Student: This site on the bis(5'-adenosyl)-triphosphatase of Ceratopteris richardii mixes greasy side chains with acidic and basic ones. How does a binder cover the greasy parts without stranding a charge away from water?

The target is: MSFSPKEEVDYFMFGPYQISYDEFFLKSTHSFAFVNLRPVVPGHVLVCSKRVFPRFVDLTDEEVIDLWTTAKCVGTKIEPHYGAGSLTFGIQDGVYAGQTVPHVHVHILPRKEGDFEILDEVWMKCMMSWIERKGN

The starting minibinder, 75 residues long, is: QALSPEDAEIVMRVRLPDPDTGEMAVYEAVLSRDPDGEPRLTFYKDGRELDPAEVEKVRVRMIAAHLRQLFNNNQ

In silico complex, binder last:
């Protein structure tokens, strides 16, 4: 028996960007979790639907449940791992909410006292993560 | 946190293929503090310090591999 079945999926798409096997760290039935290109805080990661759809309302109920269950699972481990005391979870759903990659994704940010004086700065930096880089 | 000998601590250690050659190497990230107490993260490949351009080629993959260990160890 020389068959090796350990590699089922080589990559997922995040909008127009390819997220390869060595860039994501967890997958579920309908979602995957990967490292943000430009983390706003230590431990800033993303959970993204496997299907490439820009808007949250276009996901099925099953996809929504899977997305947030996966986000909860990820957040529960990364918060203590990064020595944080809180989590920010959020979706910038649509261009006027700051979505710069047209694909439903949940930001997960481990938060510490004093990391930002103004909460809106967090979301401004999230918006900028993908604007100027990686050929798009 | 007590970093030694000069307040240095390995915070990530992963095995990855070199992005240019494909050969497996050990990549490390070391947290230390500069003389004025500010945290500094330095990256190494097989013990050799990486410059910023080299870091950009591996940083995301290092973090992903590190986090994968975290989630695989909790069954």
């Amino acid at each position: 028996m020389s068959f090796s079945p350990k590699e089922e999926v080589d990559y997922f798409m995040f909008g127009p960007y390819q997220i390869s096997y060595d860039e994501f760290f967890l997958k579920s039935t309908h979602s995957f979790a990967f490292v943000n290109l430009r983390p706003v805080v230590p431990g800033h990661v993303l959970v993204c639907s496997k299907r490439v759809f820009p808007r949250f309302v276009d996901l099925t109920d099953e996809e929504v449940i899977d997305l947030w269950t996966t986000a909860k699972c990820v957040g529960t481990k990364i918060e203590p791992h990064y020595g944080a005391g809180s989590l920010t979870f959020g979706i910038q759903d649509g261009v006027y909410a700051g979505q710069t990659v047209p694909h439903v994704h949940v930001h997960i940010l481990p938060r510490k006292e004093g990391d930002f004086e103004i909460l809106d700065e967090v979301w401004m930096k999230c918006m900028m993560s993908w604007i100027e880089r990686k050929g798009n | 946190q007590a970093l030694s000998p000069e307040d240095a601590e390995i915070v990530m250690r992963v095995r990855l293929p070199d992005p240019d050659t494909g050969e497996m190497a050990v990549y490390e990230a070391v947290l230390s503090r500069d003389p004025d107490g500010e945290p500094r993260l330095t990256f190494y490949k097989d013990g050799r310090e990486l410059d910023p351009a080299e870091v950009e080629k591996v940083r995301v993959r290092m973090i992903a591999a590190h986090l994968r260990q975290l989630f695989n160890n909790n069954q």

Tutor: We can work that out by comparing each variant with the reference, meaning the best design so far. All structures and outcomes here are computed, not measured in an assay. At the start, the binder meets the target through its helix.

Student: What does mutating the binder's leucine 70 to lysine do to complex formation?

Tutor: Complex formation is predicted to be disfavoured. Leu70 rests against Lys77 and His81 on a target helix. The lysine variant has no reliable pose, so its contacts can't be read, though a positive charge beside Lys77 is plausibly unwelcome.

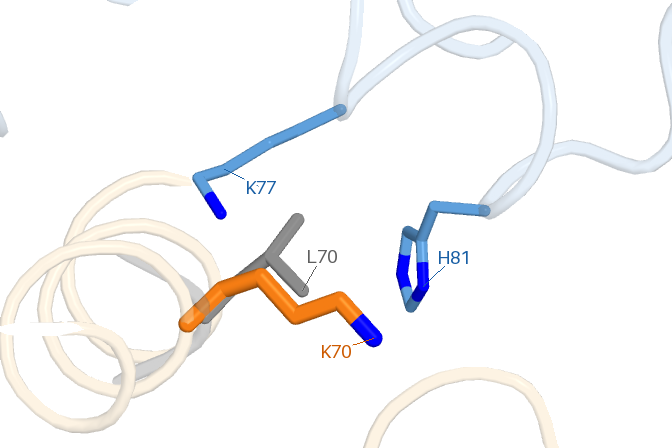
Leucine 70 to lysine near the target's Lys77 and His81, with the old side chain gray, the new one orange and target residues blue. The close-ups each come from a single predicted structure, whose polar contacts are dashed; only those that persist from model to model count as bonds in the text.

Student: Does leucine 70 to tryptophan push affinity up or down?

Tutor: Down, by prediction. Tryptophan keeps the target's His81 but loses Lys77. Elsewhere, the binder's Leu67 reaches Ile78 and its Asn74 gains a backbone hydrogen bond with Lys77, while its Phe71 leaves Cys73. The large ring may be shifting how the helix sits.

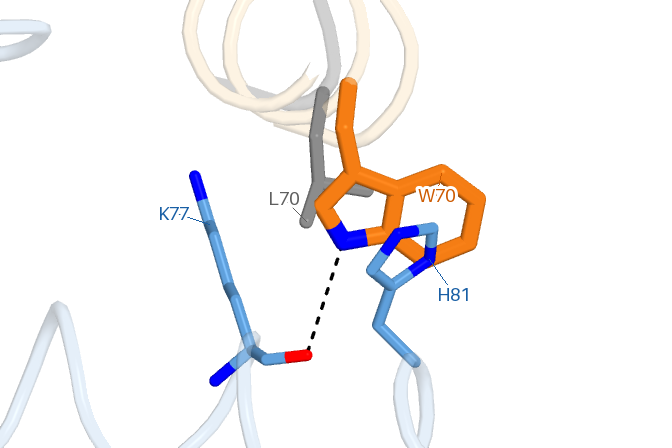
Leucine 70 to tryptophan, with the target's Lys77 and His81.

Student: Does arginine 59 to tyrosine make this a weaker binder?

Tutor: Yes, it is predicted to be weaker. Arg59, on the binder's helix, donates a hydrogen bond to the backbone of the target's Leu37, whereas tyrosine only grazes Pro39. That bond seems worth the cost of sitting near the target's positively charged Arg38.

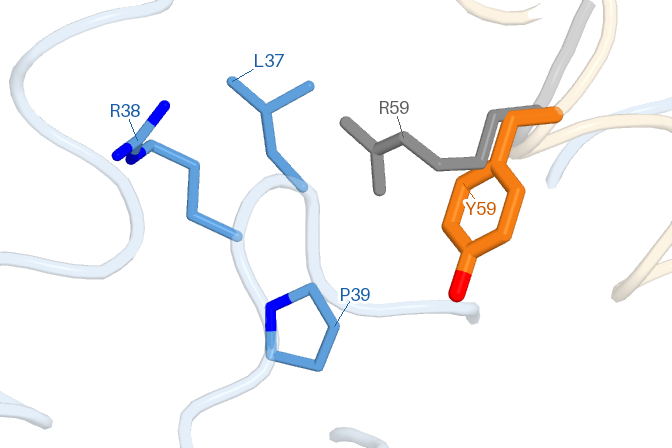
Arginine 59 to tyrosine, with the target's Leu37, Arg38 and Pro39.

Student: Can the glutamate 38 to arginine variant out-bind the reference?

Tutor: Yes, it is predicted to. Glu38, on the binder's third strand, has no lasting target contact. Arginine there forms a salt bridge with the target's Glu121, hydrogen-bonds to the backbone of Asp115 and lies against Asp115 and Phe116. A long, positive side chain suits this acidic patch.

The binder's Leu31 and Pro39 also meet the target's Pro42, and its Arg33 bonds to the backbone of Glu113, so the sheet appears to become a second binding surface. This variant is now the reference.

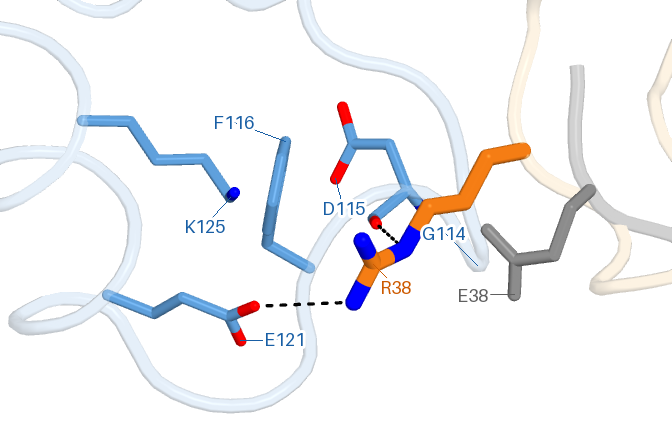
Glutamate 38 to arginine, with the old binder laid onto the new pose, beside the target's Asp115, Phe116 and Glu121.

Student: Would leucine 70 to tyrosine give the target a stronger partner?

Tutor: No, a far weaker one is predicted. In this reference Leu70 touches the target's His81. Tyrosine touches both His81 and Lys77 and hydrogen-bonds to the Lys77 backbone, while the binder's Leu67 gains Ile78. But the binder's Arg33 and Arg38 lose their bonds to the target backbone, and Leu31 leaves Pro42. The local gain seems to come at the sheet's expense.

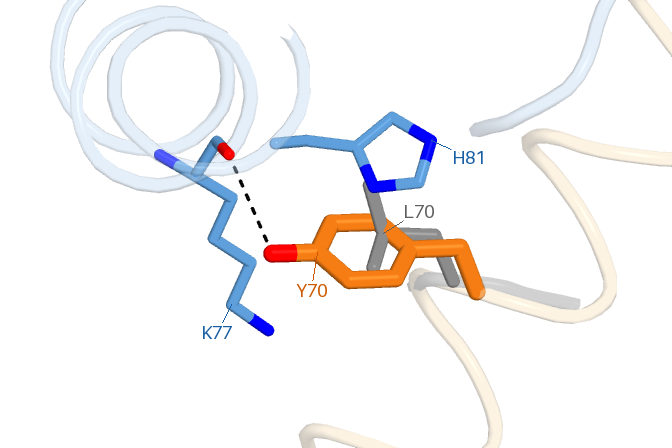
Leucine 70 to tyrosine, with the target's Lys77 and His81.

Student: What is the forecast for complex formation with the binder's arginine 38 to glycine?

Tutor: It is predicted to be strongly disfavoured. With no side chain, glycine gives up the target's Glu121, Asp115 and Phe116. The binder's Arg33 also loses its bond to Glu113, and its Pro39 leaves Lys112 and Asp115. This suggests that the arginine's benefit comes from its own contacts, beyond simply removing the glutamate.

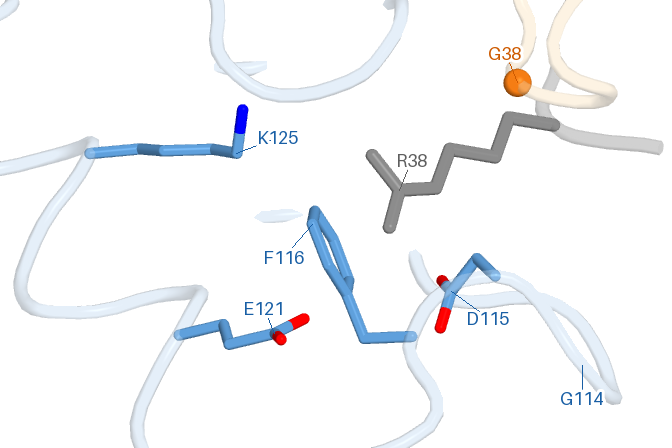
Arginine 38 to glycine, with the target's Asp115, Phe116 and Glu121.

Student: Which way does leucine 70 to histidine move affinity?

Tutor: The prediction is down. Histidine trades leucine's contact with the target's His81 for one with Lys77. A flat, polar ring may fill this spot less well than a branched hydrocarbon.

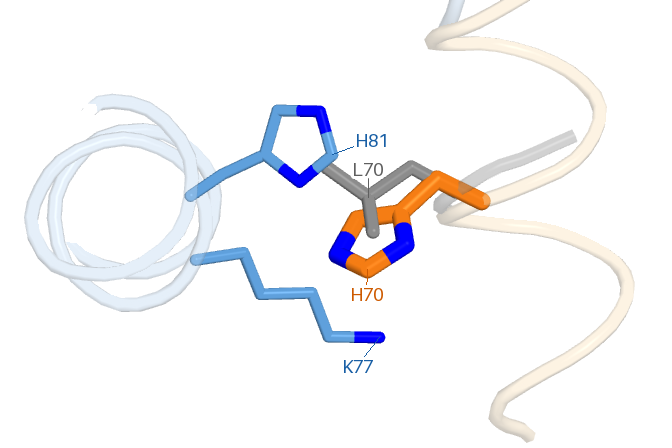
Leucine 70 to histidine, with the target's Lys77 and His81.

Student: Is histidine 66 to aspartate a weaker binder?

Tutor: Not weaker; it is predicted to be stronger, in fact. His66, on the binder's helix, leans on the target's His81 and hydrogen-bonds to it. Aspartate keeps the bond without the packing, so the contacts alone don't explain the gain. A carboxylate may be a better partner for that histidine. This variant becomes the reference, carrying Arg38 and Asp66.

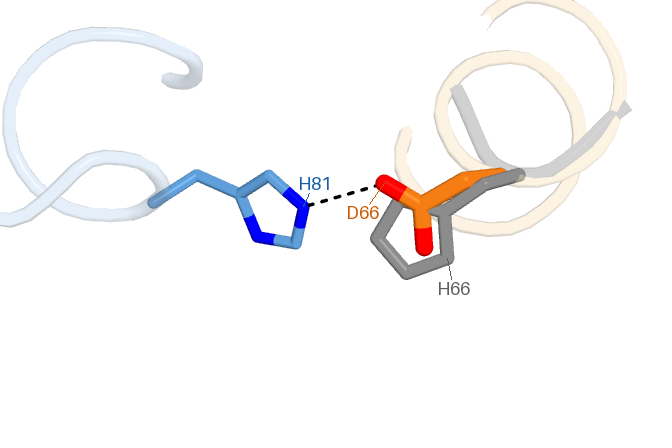
Histidine 66 to aspartate, with the target's His81.

Student: Can the binder's arginine 38 to glutamate outdo that reference?

Tutor: No, it is predicted to fall far short. Restoring glutamate removes the contacts with the target's Asp115, Phe116 and Glu121, as you would expect of an acid facing acids. The binder's Leu31 and Arg33 let go too. Its Leu67 gains the target's Tyr82 and its Asn74 bonds to Lys77, but even with Asp66 present, that doesn't compensate.

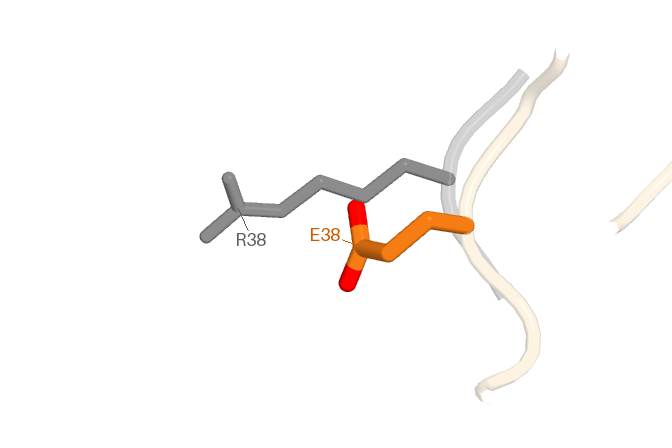
Arginine 38 to glutamate, with the old binder laid onto the new pose and no target residue near enough to draw.

Student: Does glutamate 56 to isoleucine offer the target a stronger partner?

Tutor: No, the prediction is a much weaker one. Glu56, on the binder's helix, only brushes the target's Arg38. Isoleucine settles against the target's Leu37, but the binder's Leu31 loses Pro42 and its Arg33 loses the bond to Glu113. Perhaps the negative charge matters near the target's arginine, even without a close contact.

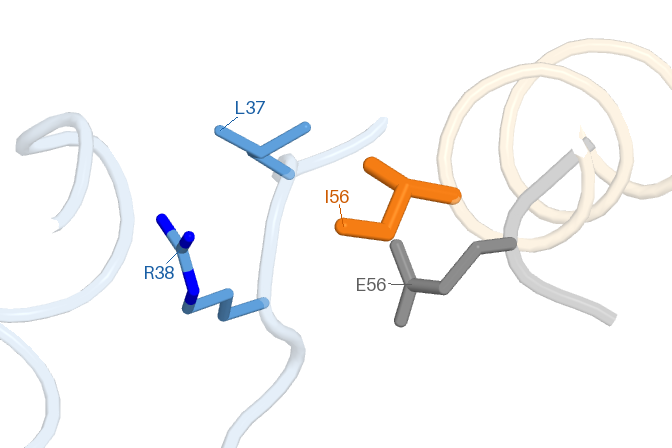
Glutamate 56 to isoleucine, with the target's Leu37 and Arg38.

Student: How does arginine 61 to lysine affect complex formation?

Tutor: It is predicted to leave it about the same. In the reference, Arg61 lies against Asp22 in a target loop. Lysine does likewise and forms a salt bridge with it. Either long, positive side chain seems to serve, and the reference keeps arginine.

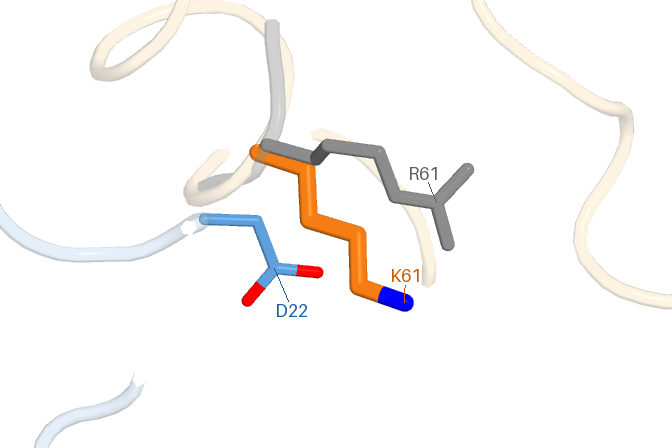
Arginine 61 to lysine, with the target's Asp22.

Student: Would valine 60 to threonine raise affinity or lower it?

Tutor: Neither, going by the prediction. Threonine has nearly valine's shape and keeps its contacts with the target's Glu23 and Val35, while the binder's Arg59 picks up Pro39. A hydroxyl seems tolerable at this partly polar spot. Valine stays.

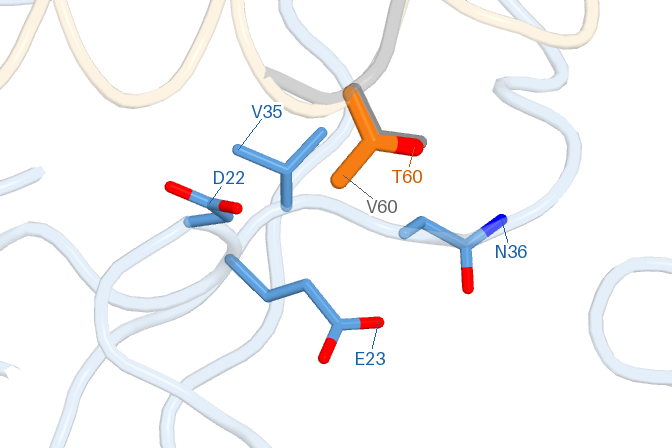
Valine 60 to threonine, with the target's Glu23 and Val35.

Student: Does alanine 64 to glycine weaken the binder?

Tutor: Yes, weaker binding is expected. Alanine's methyl group sits against the target's Glu23, while glycine only skims Asp22, Phe25 and Val35. Losing the methyl probably leaves a gap, and glycine also tends to loosen a helix.

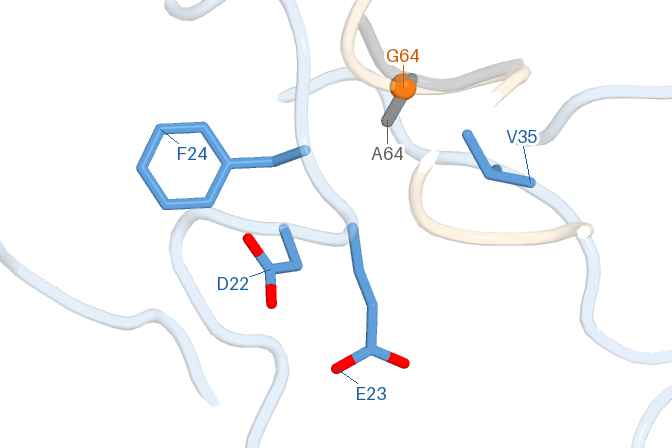
Alanine 64 to glycine, with the target's Asp22, Glu23 and Val35.

Student: Can leucine 70 to phenylalanine beat the reference?

Tutor: No, it falls short in the prediction. Both residues touch the target's Lys77 and His81 here. The binder's Arg59 gains the target's Pro39, but its Phe71 loses Cys73, and its Arg38 comes near the like charge of the target's Lys125. Since even a purely greasy ring does worse, I infer that leucine's shape matters as well as its lack of polarity.

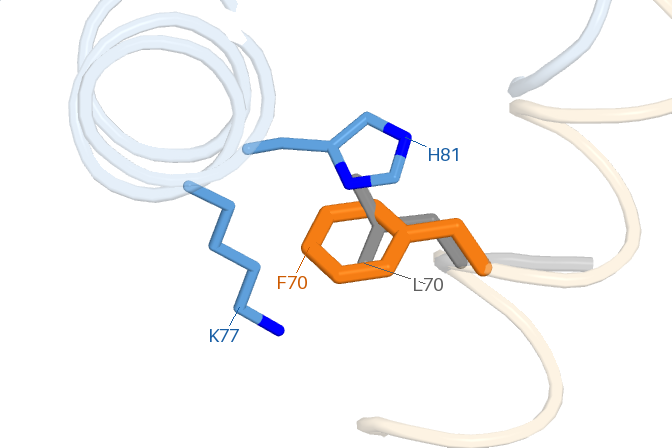
Leucine 70 to phenylalanine, with the target's Lys77 and His81.

Student: Is asparagine 73 to aspartate a stronger partner for the target?

Tutor: No, a weaker one, as modelled. Neither residue, near the end of the binder's helix, holds a lasting contact with the target, so the contacts don't explain this. One guess is that negative charge sits poorly at a helix's C-terminal end.

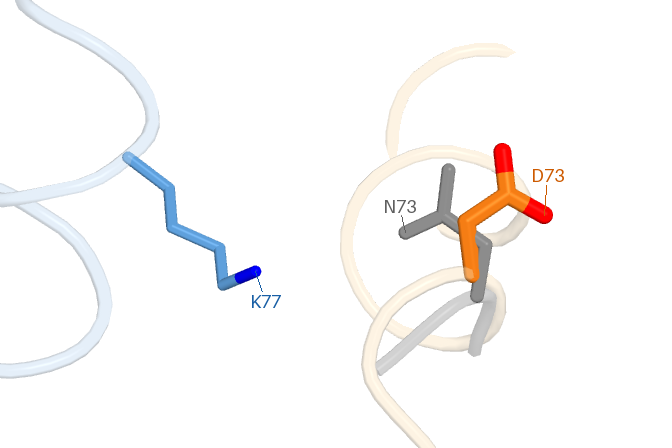
Asparagine 73 to aspartate, with the target's Lys77.

Student: What happens to complex formation with glutamate 56 to glutamine?

Tutor: It is predicted to be heavily disfavoured. Glutamine is about the same size but neutral, and the faint contact with the target's Arg38 disappears. That seems too little to explain so large a drop. Still, isoleucine and glutamine both remove the charge, which points to an electrostatic role, either toward the target or within the binder.

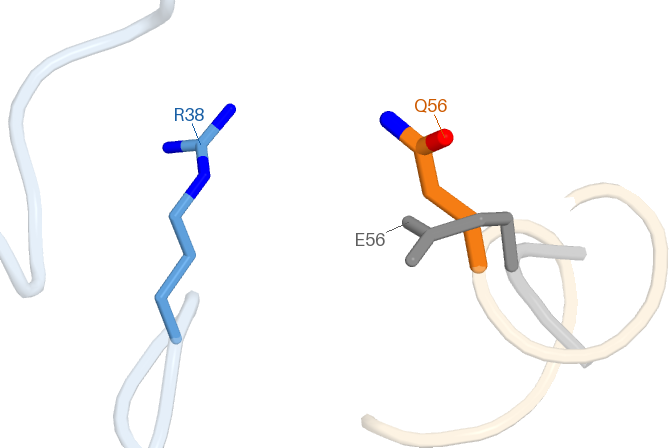
Glutamate 56 to glutamine, with the target's Arg38.

Student: Does alanine 64 to phenylalanine send affinity up or down?

Tutor: Sharply down, by prediction. Alanine fits against the target's Glu23, and with phenylalanine no trustworthy pose emerges. The ring probably has no room. Taken with glycine, this suggests a space suited to a small side chain.

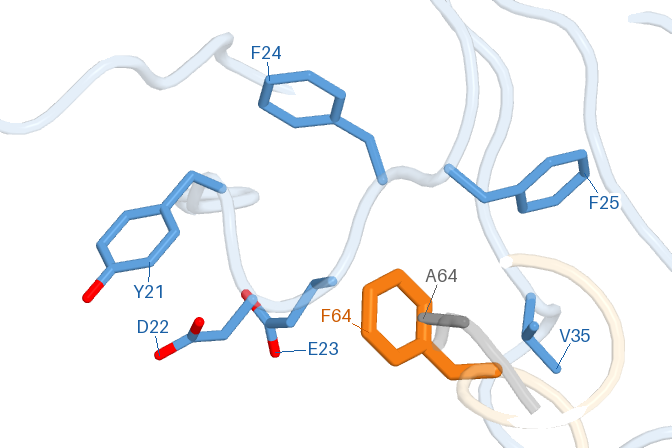
Alanine 64 to phenylalanine, with the target's Tyr21 through Phe25 and Val35.

Student: Does phenylalanine 71 to lysine make a weaker binder?

Tutor: Yes, weaker in the prediction. The binder's Phe71 nestles among the target's Phe25, Leu26, Cys73, Val74, Lys77 and Ile78, where a strand meets a helix. Lysine retains only Leu26. A thin, charged chain is probably a poor filling for this mostly greasy pocket.

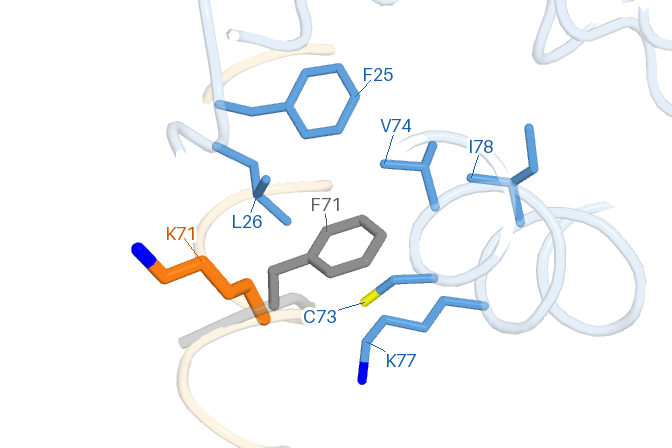
Phenylalanine 71 to lysine, with the target's Phe25, Leu26, Cys73, Val74, Lys77 and Ile78.

Student: Which design comes out best overall?

Tutor: The one carrying glutamate 38 to arginine and histidine 66 to aspartate. It is predicted to bind far better than the start, with a confidently modelled interface.

Its sequence is: QALSPEDAEIVMRVRLPDPDTGEMAVYEAVLSRDPDGRPRLTFYKDGRELDPAEVEKVRVRMIAADLRQLFNNNQ

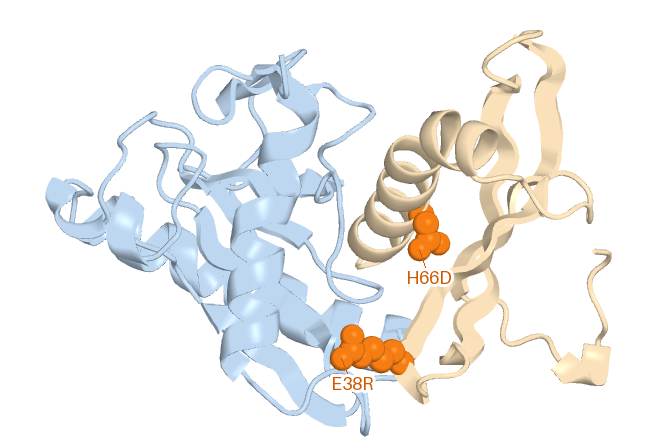
The final complex, with the target pale blue, the binder pale orange and the side chains that differ from the start as orange spheres.

Student: So what does this target want from a binder?

Tutor: The predictions favour two surfaces working together. On the binder's helix, they favour Phe71 in the greasy pocket, Leu70 against the target's Lys77 and His81, and a small Ala64 beside Glu23. They also favour Asp66 bonding to the target's His81, Arg59 bonding to the Leu37 backbone, and an acid at binder position 56. Position 60 accepts valine or threonine, and 61 arginine or lysine. The binder's Ile63, Leu67 and Arg68 contact the target too, but no variant tests them.

On the binder's sheet, the predictions favour Arg38 reaching the target's Asp115, Phe116 and Glu121, with the binder's Leu31, Arg33 and Pro39 making contacts alongside it.

They disfavour rings at binder position 70, lysine at 70 or 71, glycine or bulk at 64, tyrosine at 59 and aspartate at 73. Neutralising Glu56 or giving up the binder's Arg38 carries a large predicted cost, and a new local contact is a poor bargain when the sheet loses its hold.